Side-chain replacements in a minibinder against a TetR/AcrR family regulator

The target is a TetR/AcrR family transcriptional regulator from Mycobacteriaceae.

Target sequence: MAALLGAADPGTAGSATVHDDADRTTHRILDAAVLEAAHVGLNRITVEDVVRRAGVSRMTAYRRYPRRDDLVAAVVLRETRRFLDAVSAGIAAVDDPQDGVVEAFIAAVRFSRGHPMLRRAAVTDSVLPVGDSARLLAMGADFIAARLSGSGGDTQNPAAQRIRWTADVFARLFLTFITCPPVDPDLDDDIALRRFAHEILIPMATSATR

Starting binder: SRDREVSLEGYVRNALLHVGAWIASTGRVPSEEEREEAIAFRMKIIRMAMERVRRLKEEEARER

In silico complex, binder last:
């Protein structure tokens, strides 16, 4: 069963019953892993503890995730897909690209604030080593620049550069809203958060799209 | 336990934010290809982070 899911057969929609059962078991294991990570930290989850929380057989779990790092990678993969789905759905609900910026921001903030594992990082004052934040920012900038070049664009053109700078600023703002929400003003409220996005993010995004 | 334990949650959060920020700055739904490339980028970062955590734990064990 796990082998069929790992076959990476993207065009196959048939045999939904078999894939649905395997998908349900996978979701049970990964949901348990997210909750376990919320409890003890992602560094400290174990396949054994996740199996116990999920109520699945050890054989099924270890066959899919022989090592802890396999389980961690699977959790991150699924949560990344869920994040992208949430952001994409937010953008798809509107026609105007400026509204798309707002809806993507709201979806990203809501996903992160409502996520047990990511919320734990904010509460526990999760810390990256000093150089790792800068390294991750550089890798992110390289990712964005490479994608702008891959679209046939010059990475040095002003429009591509403005998008890169805006993405850097947005990443820093998103991080703050997840790790250190302001007490005074209450940006935990959805109405206030939308006003912030319209009043601050839209002018920034308008510059980037030109 | 050590006060300086590296947080995988921090790497996960930071990597999600970079992808989210890129998509938000365009206001457009990514293509399937762009989506898969974003996923691959995130998985590369997380695997590098897990390797770094493993190496740091091994160094601490050797130093007692």
């Amino acid at each position: 069963m796990a082998a069929l899911l790992g076959a990476a057969d993207p065009g196959t929609a048939g045999s939904a019953t078999v894939h649905d059962d395997a998908d349900r078991t996978t979701h049970r294991i990964l949901d348990a892993a997210v909750l376990e990570a919320a409890h003890v930290g992602l560094n400290r989850i174990t396949v054994e503890d996740v199996v116990r929380r999920a109520g699945v057989s050890r054989m099924t779990a270890y066959r899919r995730y022989p090592r802890r790092d396999d389980l961690v990678a699977a959790v991150v993969l699924r949560e990344t897909r869920r994040f992208l789905d949430a952001v994409s759905a937010g953008i798809a609900a509107v026609d105007d690209p400026q509204d798309g910026v707002v809806e993507a921001f709201i979806a990203a903030v809501r996903f992160s604030r409502g996520h047990p594992m990511l919320r734990r990082a904010a509460v526990t004052d999760s810390v990256l080593p000093v150089g790792d934040s800068a390294r991750l920012l550089a890798m992110g900038a390289d990712f964005i620049a490479a994608r702008l070049s891959g679209s046939g664009g010059d990475t040095q053109n002003p429009a591509a550069q403005r998008i890169r700078w805006t993405a850097d600023v947005f990443a820093r703002l998103f991080l703050t809203f997840i790790t250190c929400p302001p007490v005074d003003p209450d940006l935990d409220d959805d109405i206030a958060l939308r006003r912030f996005a319209h009043e601050i993010l839209i002018p920034m995004a308008t510059s980037a799209t030109r | 336990s050590r006060d300086r334990e590296v947080s995988l949650e921090g790497y996960v959060r930071n990597a999600l934010l970079h992808v989210g920020a890129w998509i938000a700055s365009t206001g457009r739904v990514p293509s399937e290809e762009e989506r898969e490339e974003a996923i691959a980028f995130r998985m590369k970062i997380i695997r590098m982070a897990m390797e770094r955590v493993r190496r740091l734990k091994e160094e601490e064990a050797r130093e007692r």

All structures and outcomes here are predicted by a model, and none is measured in an experiment.

Design 1. The replacement I46L is made in the binder's second helix, and the modelled interface improves. Isoleucine touches only target V76, whereas leucine lies against V72, A73 and V76, a small hydrophobic patch on a target helix. The two side chains are the same size but branch differently, so shape or helix preference may matter, although the contacts alone do not settle the cause. This design becomes the running best.

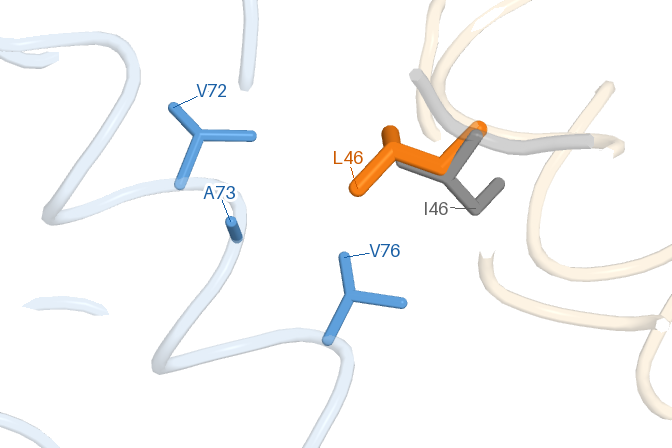
Binder I46L beside target V72, A73 and V76, with the old side chain in gray, the new one in orange and target residues in blue. Dashes in these pictures mark polar contacts in a single prediction; the description keeps to bonds found in a majority of the models.

Design 2. With R13P in the first helix and F41Y and R42V in the second, the modelled interface improves again. Proline touches target L118, giving up arginine's hydrogen bond to that residue's backbone and its contacts with A121 and T179. Tyrosine keeps a ring against target M139 and F143 and adds a hydrogen bond to the backbone of G140. Valine stays against target T80 but cannot hydrogen-bond to it as arginine does. Since proline usually strains a helix, the tyrosine is a plausible contributor, but the effects cannot be separated. All three replacements carry forward.

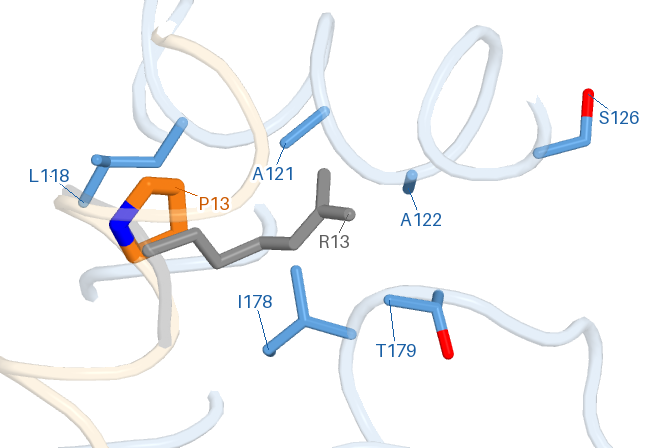
Binder R13P with target L118, A121 and T179.

Design 3. P13L and S25L, both in the first helix, together improve the modelled interface. Binder L13 extends beyond target L118 to A121, A122 and V127. At position 25, serine meets only target F170, while leucine also reaches L148, A167 and A205. Each replacement puts a helix-friendly, nonpolar residue in nonpolar surroundings, so either or both could be responsible. This is the new running best.

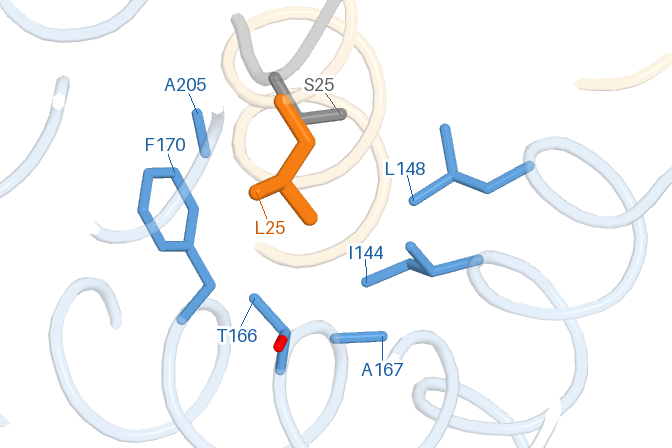
Binder S25L with target L148, A167, F170 and A205.

Design 4. A24V in the first helix and R52I in the second leave the modelled interface about level. Valine adds target A104, F105 and F170 to alanine's contact with F174. Isoleucine forfeits arginine's salt bridge with target D132 and its hydrogen bond to the V130 backbone. A gain may cancel a loss, or neither may matter much. Design 3 remains the running best.

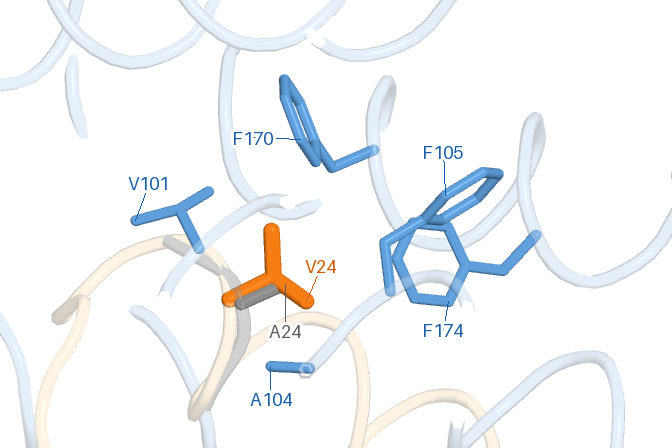
Binder A24V with target A104, F105, F170 and F174.

Design 5. The first helix receives E9M, N14I and A21Y, and the modelled interface is essentially unchanged. Binder E9 and N14 hydrogen-bond to the target backbone at L42 and V127, respectively. Their nonpolar successors lose those bonds, with methionine resting on target L42 and M117, and isoleucine on L128, L136 and L175. Tyrosine keeps alanine's contact with target F170 and trades A171 and F174 for F105, I144, T166 and A167. New packing may offset the lost bonds. None of the three is kept.

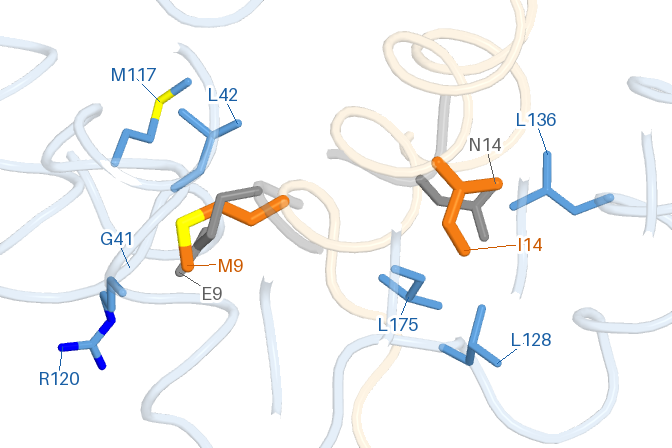
Binder E9M and N14I with target L42, M117, L128, L136 and L175.

Design 6. After G10R and H18G in the first helix and R35E in the second, the modelled interface holds steady. Where glycine offers almost no contact, binder R10 hydrogen-bonds to the backbone of target A121 and reaches L128 and T179. Removing the histidine gives up packing against target L137, G140, I144 and A171, and glutamate cannot keep the salt bridge from position 35 to target D85. The new arginine could be masking these losses. The running best stands.

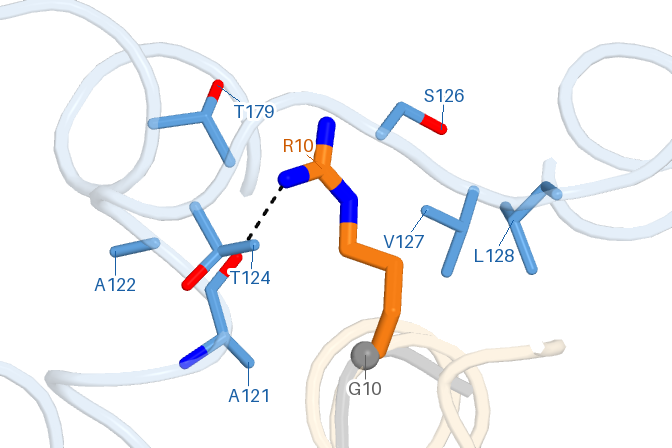
Binder G10R with target A121, L128 and T179.

Design 7. A21M, alone in the first helix, makes little difference to the modelled interface. Methionine retains target F170 and A171, loses F174 and picks up I144 and A167. The site appears to have room for a long nonpolar side chain without rewarding it, and alanine stays.

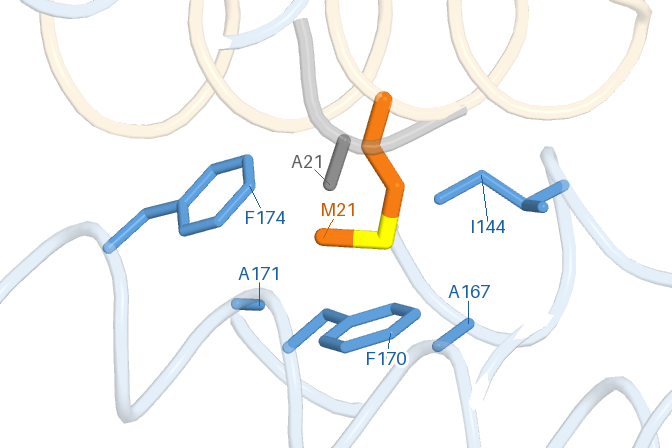
Binder A21M with target I144, A167, F170, A171 and F174.

Design 8. This design combines W22V in the first helix, V29L in the connecting loop and V42F in the second helix. The modelled interface deteriorates. Tryptophan spreads across target F143, I144, R147 and L148, whereas valine only grazes I144 and A167. Binder L29 keeps the same partners, target S88, I91 and A92, and binder F42 adds target V76 to T80. Loss of the broad ring is the likeliest cause, though it is not tested alone. Design 3 is retained.

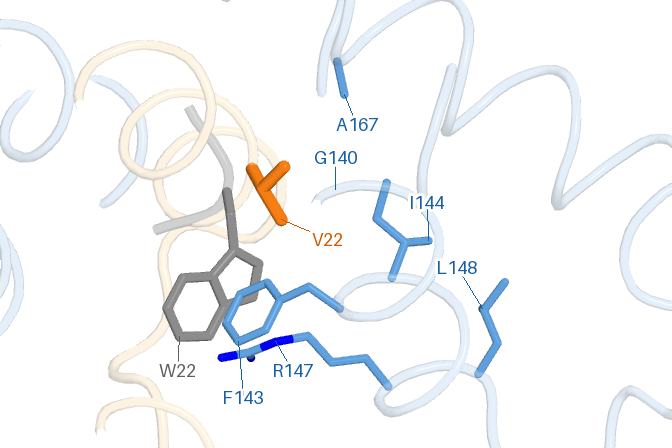
Binder W22V with target F143, I144, R147 and L148.

Design 9. With L46T in the second helix, the modelled interface stays much the same. Threonine keeps target V76 but lets go of V72 and A73. Meanwhile, binder M50 takes up contact with target V72, and binder R54 forms a salt bridge with target D69, which may compensate. Because threonine touches no more than the original isoleucine, leucine's wider reach cannot by itself explain design 1. Leucine stays in the running best.

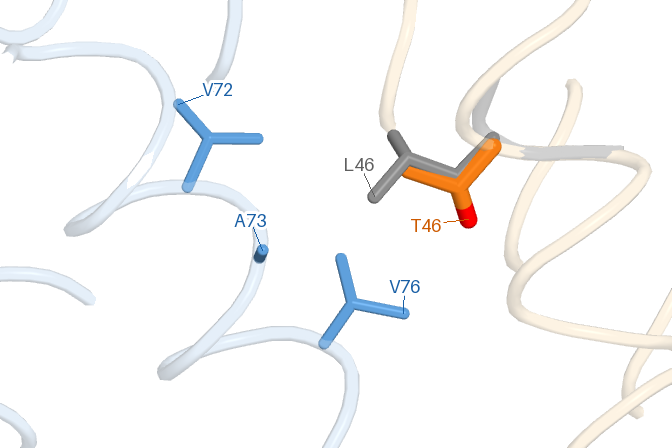
Binder L46T with target V72, A73 and V76.

Design 10. L25V in the first helix and V53Q in the second bring no clear change to the modelled interface. Valine holds target L148, A167 and F170, exchanging A205 for I163 and T166, so a smaller hydrophobic residue seems able to occupy this site. Glutamine preserves the contact with target N43 and adds a hydrogen bond to it. Neither replacement carries forward.

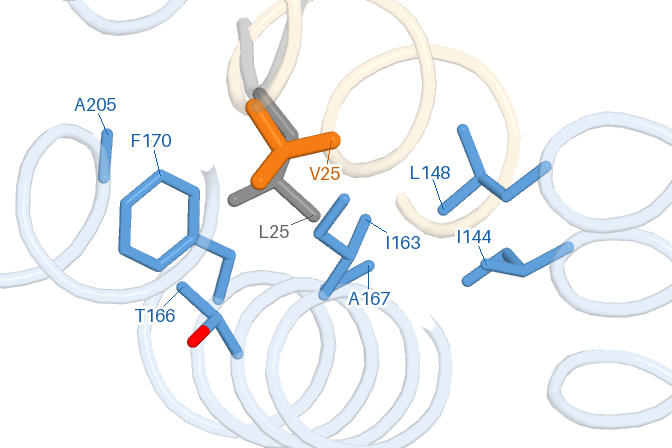
Binder L25V with target L148, I163, T166, A167 and F170.

Design 11. The first helix takes N14T, and the modelled interface is about as before. Threonine still meets target L136 and L175, but loses asparagine's contact with V127, including the hydrogen bond to its backbone. As this is the only replacement, that bond looks dispensable. The running best keeps asparagine.

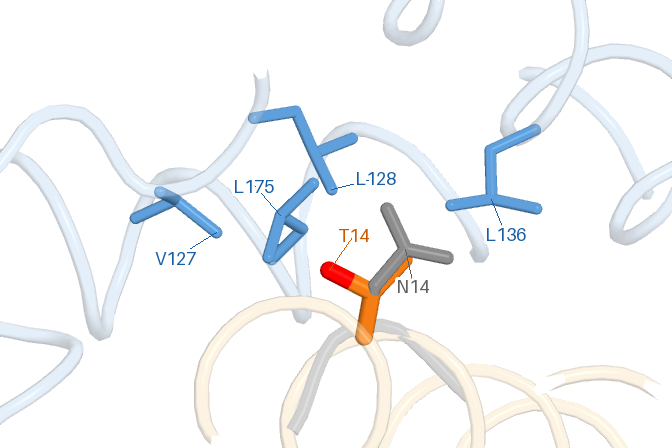
Binder N14T with target V127, L136 and L175.

Design 12. T26L in the first helix, G27M in the loop and Y41A in the second helix are made together, and the modelled interface deteriorates sharply. Position 26 scarcely meets the target before or after, while binder M27 reaches target T209. Alanine still touches target F143 but loses tyrosine's packing on M139 and its hydrogen bond to G140. The binder also shifts, and its L8 comes away from target L42 and N43. Removing the ring, replacing a flexible loop glycine, or both could underlie the decline. The design is set aside.

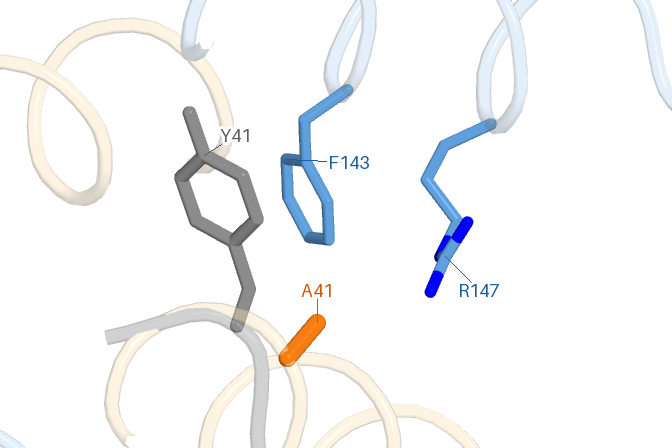
Binder Y41A with target F143 and R147, the old binder superimposed on the new pose.

Design 13. Pairing W22Y in the first helix with R52Y in the second leaves the modelled interface roughly even. Binder Y22 covers the same target residues as tryptophan, F143, I144, R147 and L148, which supports the idea that a ring matters here. Binder Y52 only brushes target D132. As in design 4, the salt bridge goes with no net cost, suggesting that it is secondary. Design 3 continues as the running best.

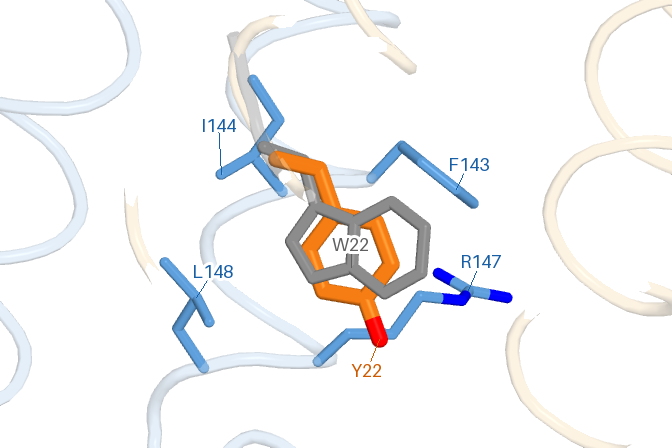
Binder W22Y with target F143, I144, R147 and L148.

Design 14. G10N in the first helix has no appreciable effect on the modelled interface. Asparagine settles against target A121 and L128, where glycine makes little contact, but binder L13 and N14 both lose touch with target V127. Contacts around this target loop seem merely to be redistributed, and the replacement is not kept.

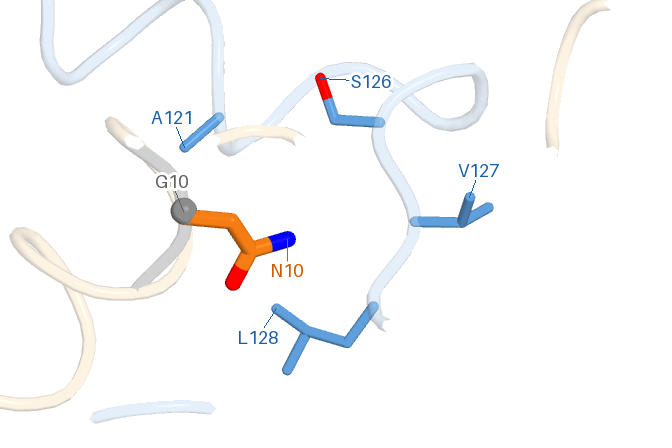
Binder G10N with target A121, V127 and L128.

Design 15. When Y11P is made in the first helix, the modelled interface hardly changes in quality. Tyrosine lies against target P129, D132 and L136 and hydrogen-bonds to D132, while proline just skims S126 and L136. Binder R4 gains contacts with target D125 and S126, including a hydrogen bond to the D125 backbone, which may make up the difference. Proline also tends to be less disruptive near the start of a helix. The running best keeps tyrosine.

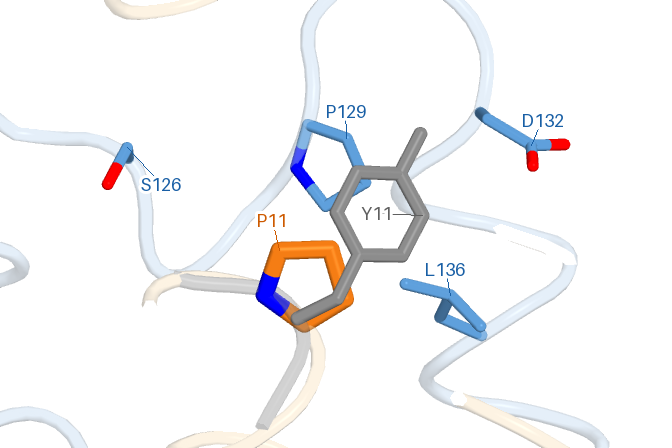
Binder Y11P with target S126, P129, D132 and L136.

The overall best is design 3, whose modelled interface is greatly improved over the start and is predicted with confidence. It differs from the starting binder by R13L, S25L, F41Y, R42V and I46L.

Final sequence: SRDREVSLEGYVLNALLHVGAWIALTGRVPSEEEREEAIAYVMKILRMAMERVRRLKEEEARER

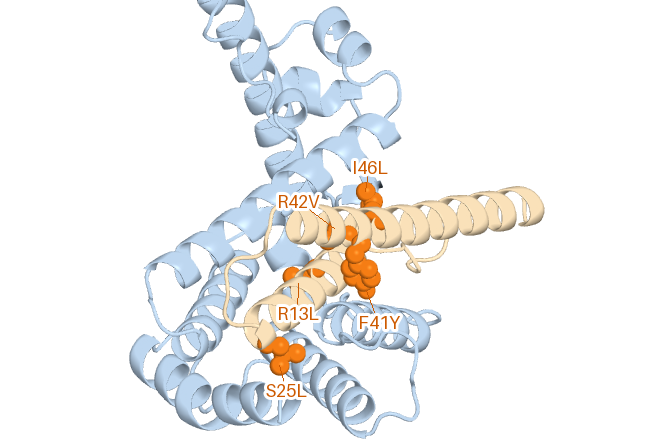
The final complex, with the target in pale blue, the binder in pale orange and the side chains that differ from the start as orange spheres.

For this target, the predictions favor a largely hydrophobic surface across both binder helices. They favor leucine at binder position 13, against target L118, A121 and A122, and leucine or valine at 25, against L148 and F170. At 46, facing target V76, leucine is preferred to isoleucine, the only gain traced to a single replacement, although threonine does about as well as leucine. Aromatic residues appear to carry the interface around target F143: tryptophan or tyrosine at binder position 22, and tyrosine at 41, where it can also hydrogen-bond to the target backbone.

Extra bulk at binder positions 10, 21 and 24 brings no predicted gain in the designs tried, and the polar contacts of positions 11, 14 and 52 appear replaceable. The predictions argue against small side chains at 22 and 41, and possibly against replacing the loop glycine at 27, though each of these warnings rests on a design with several replacements.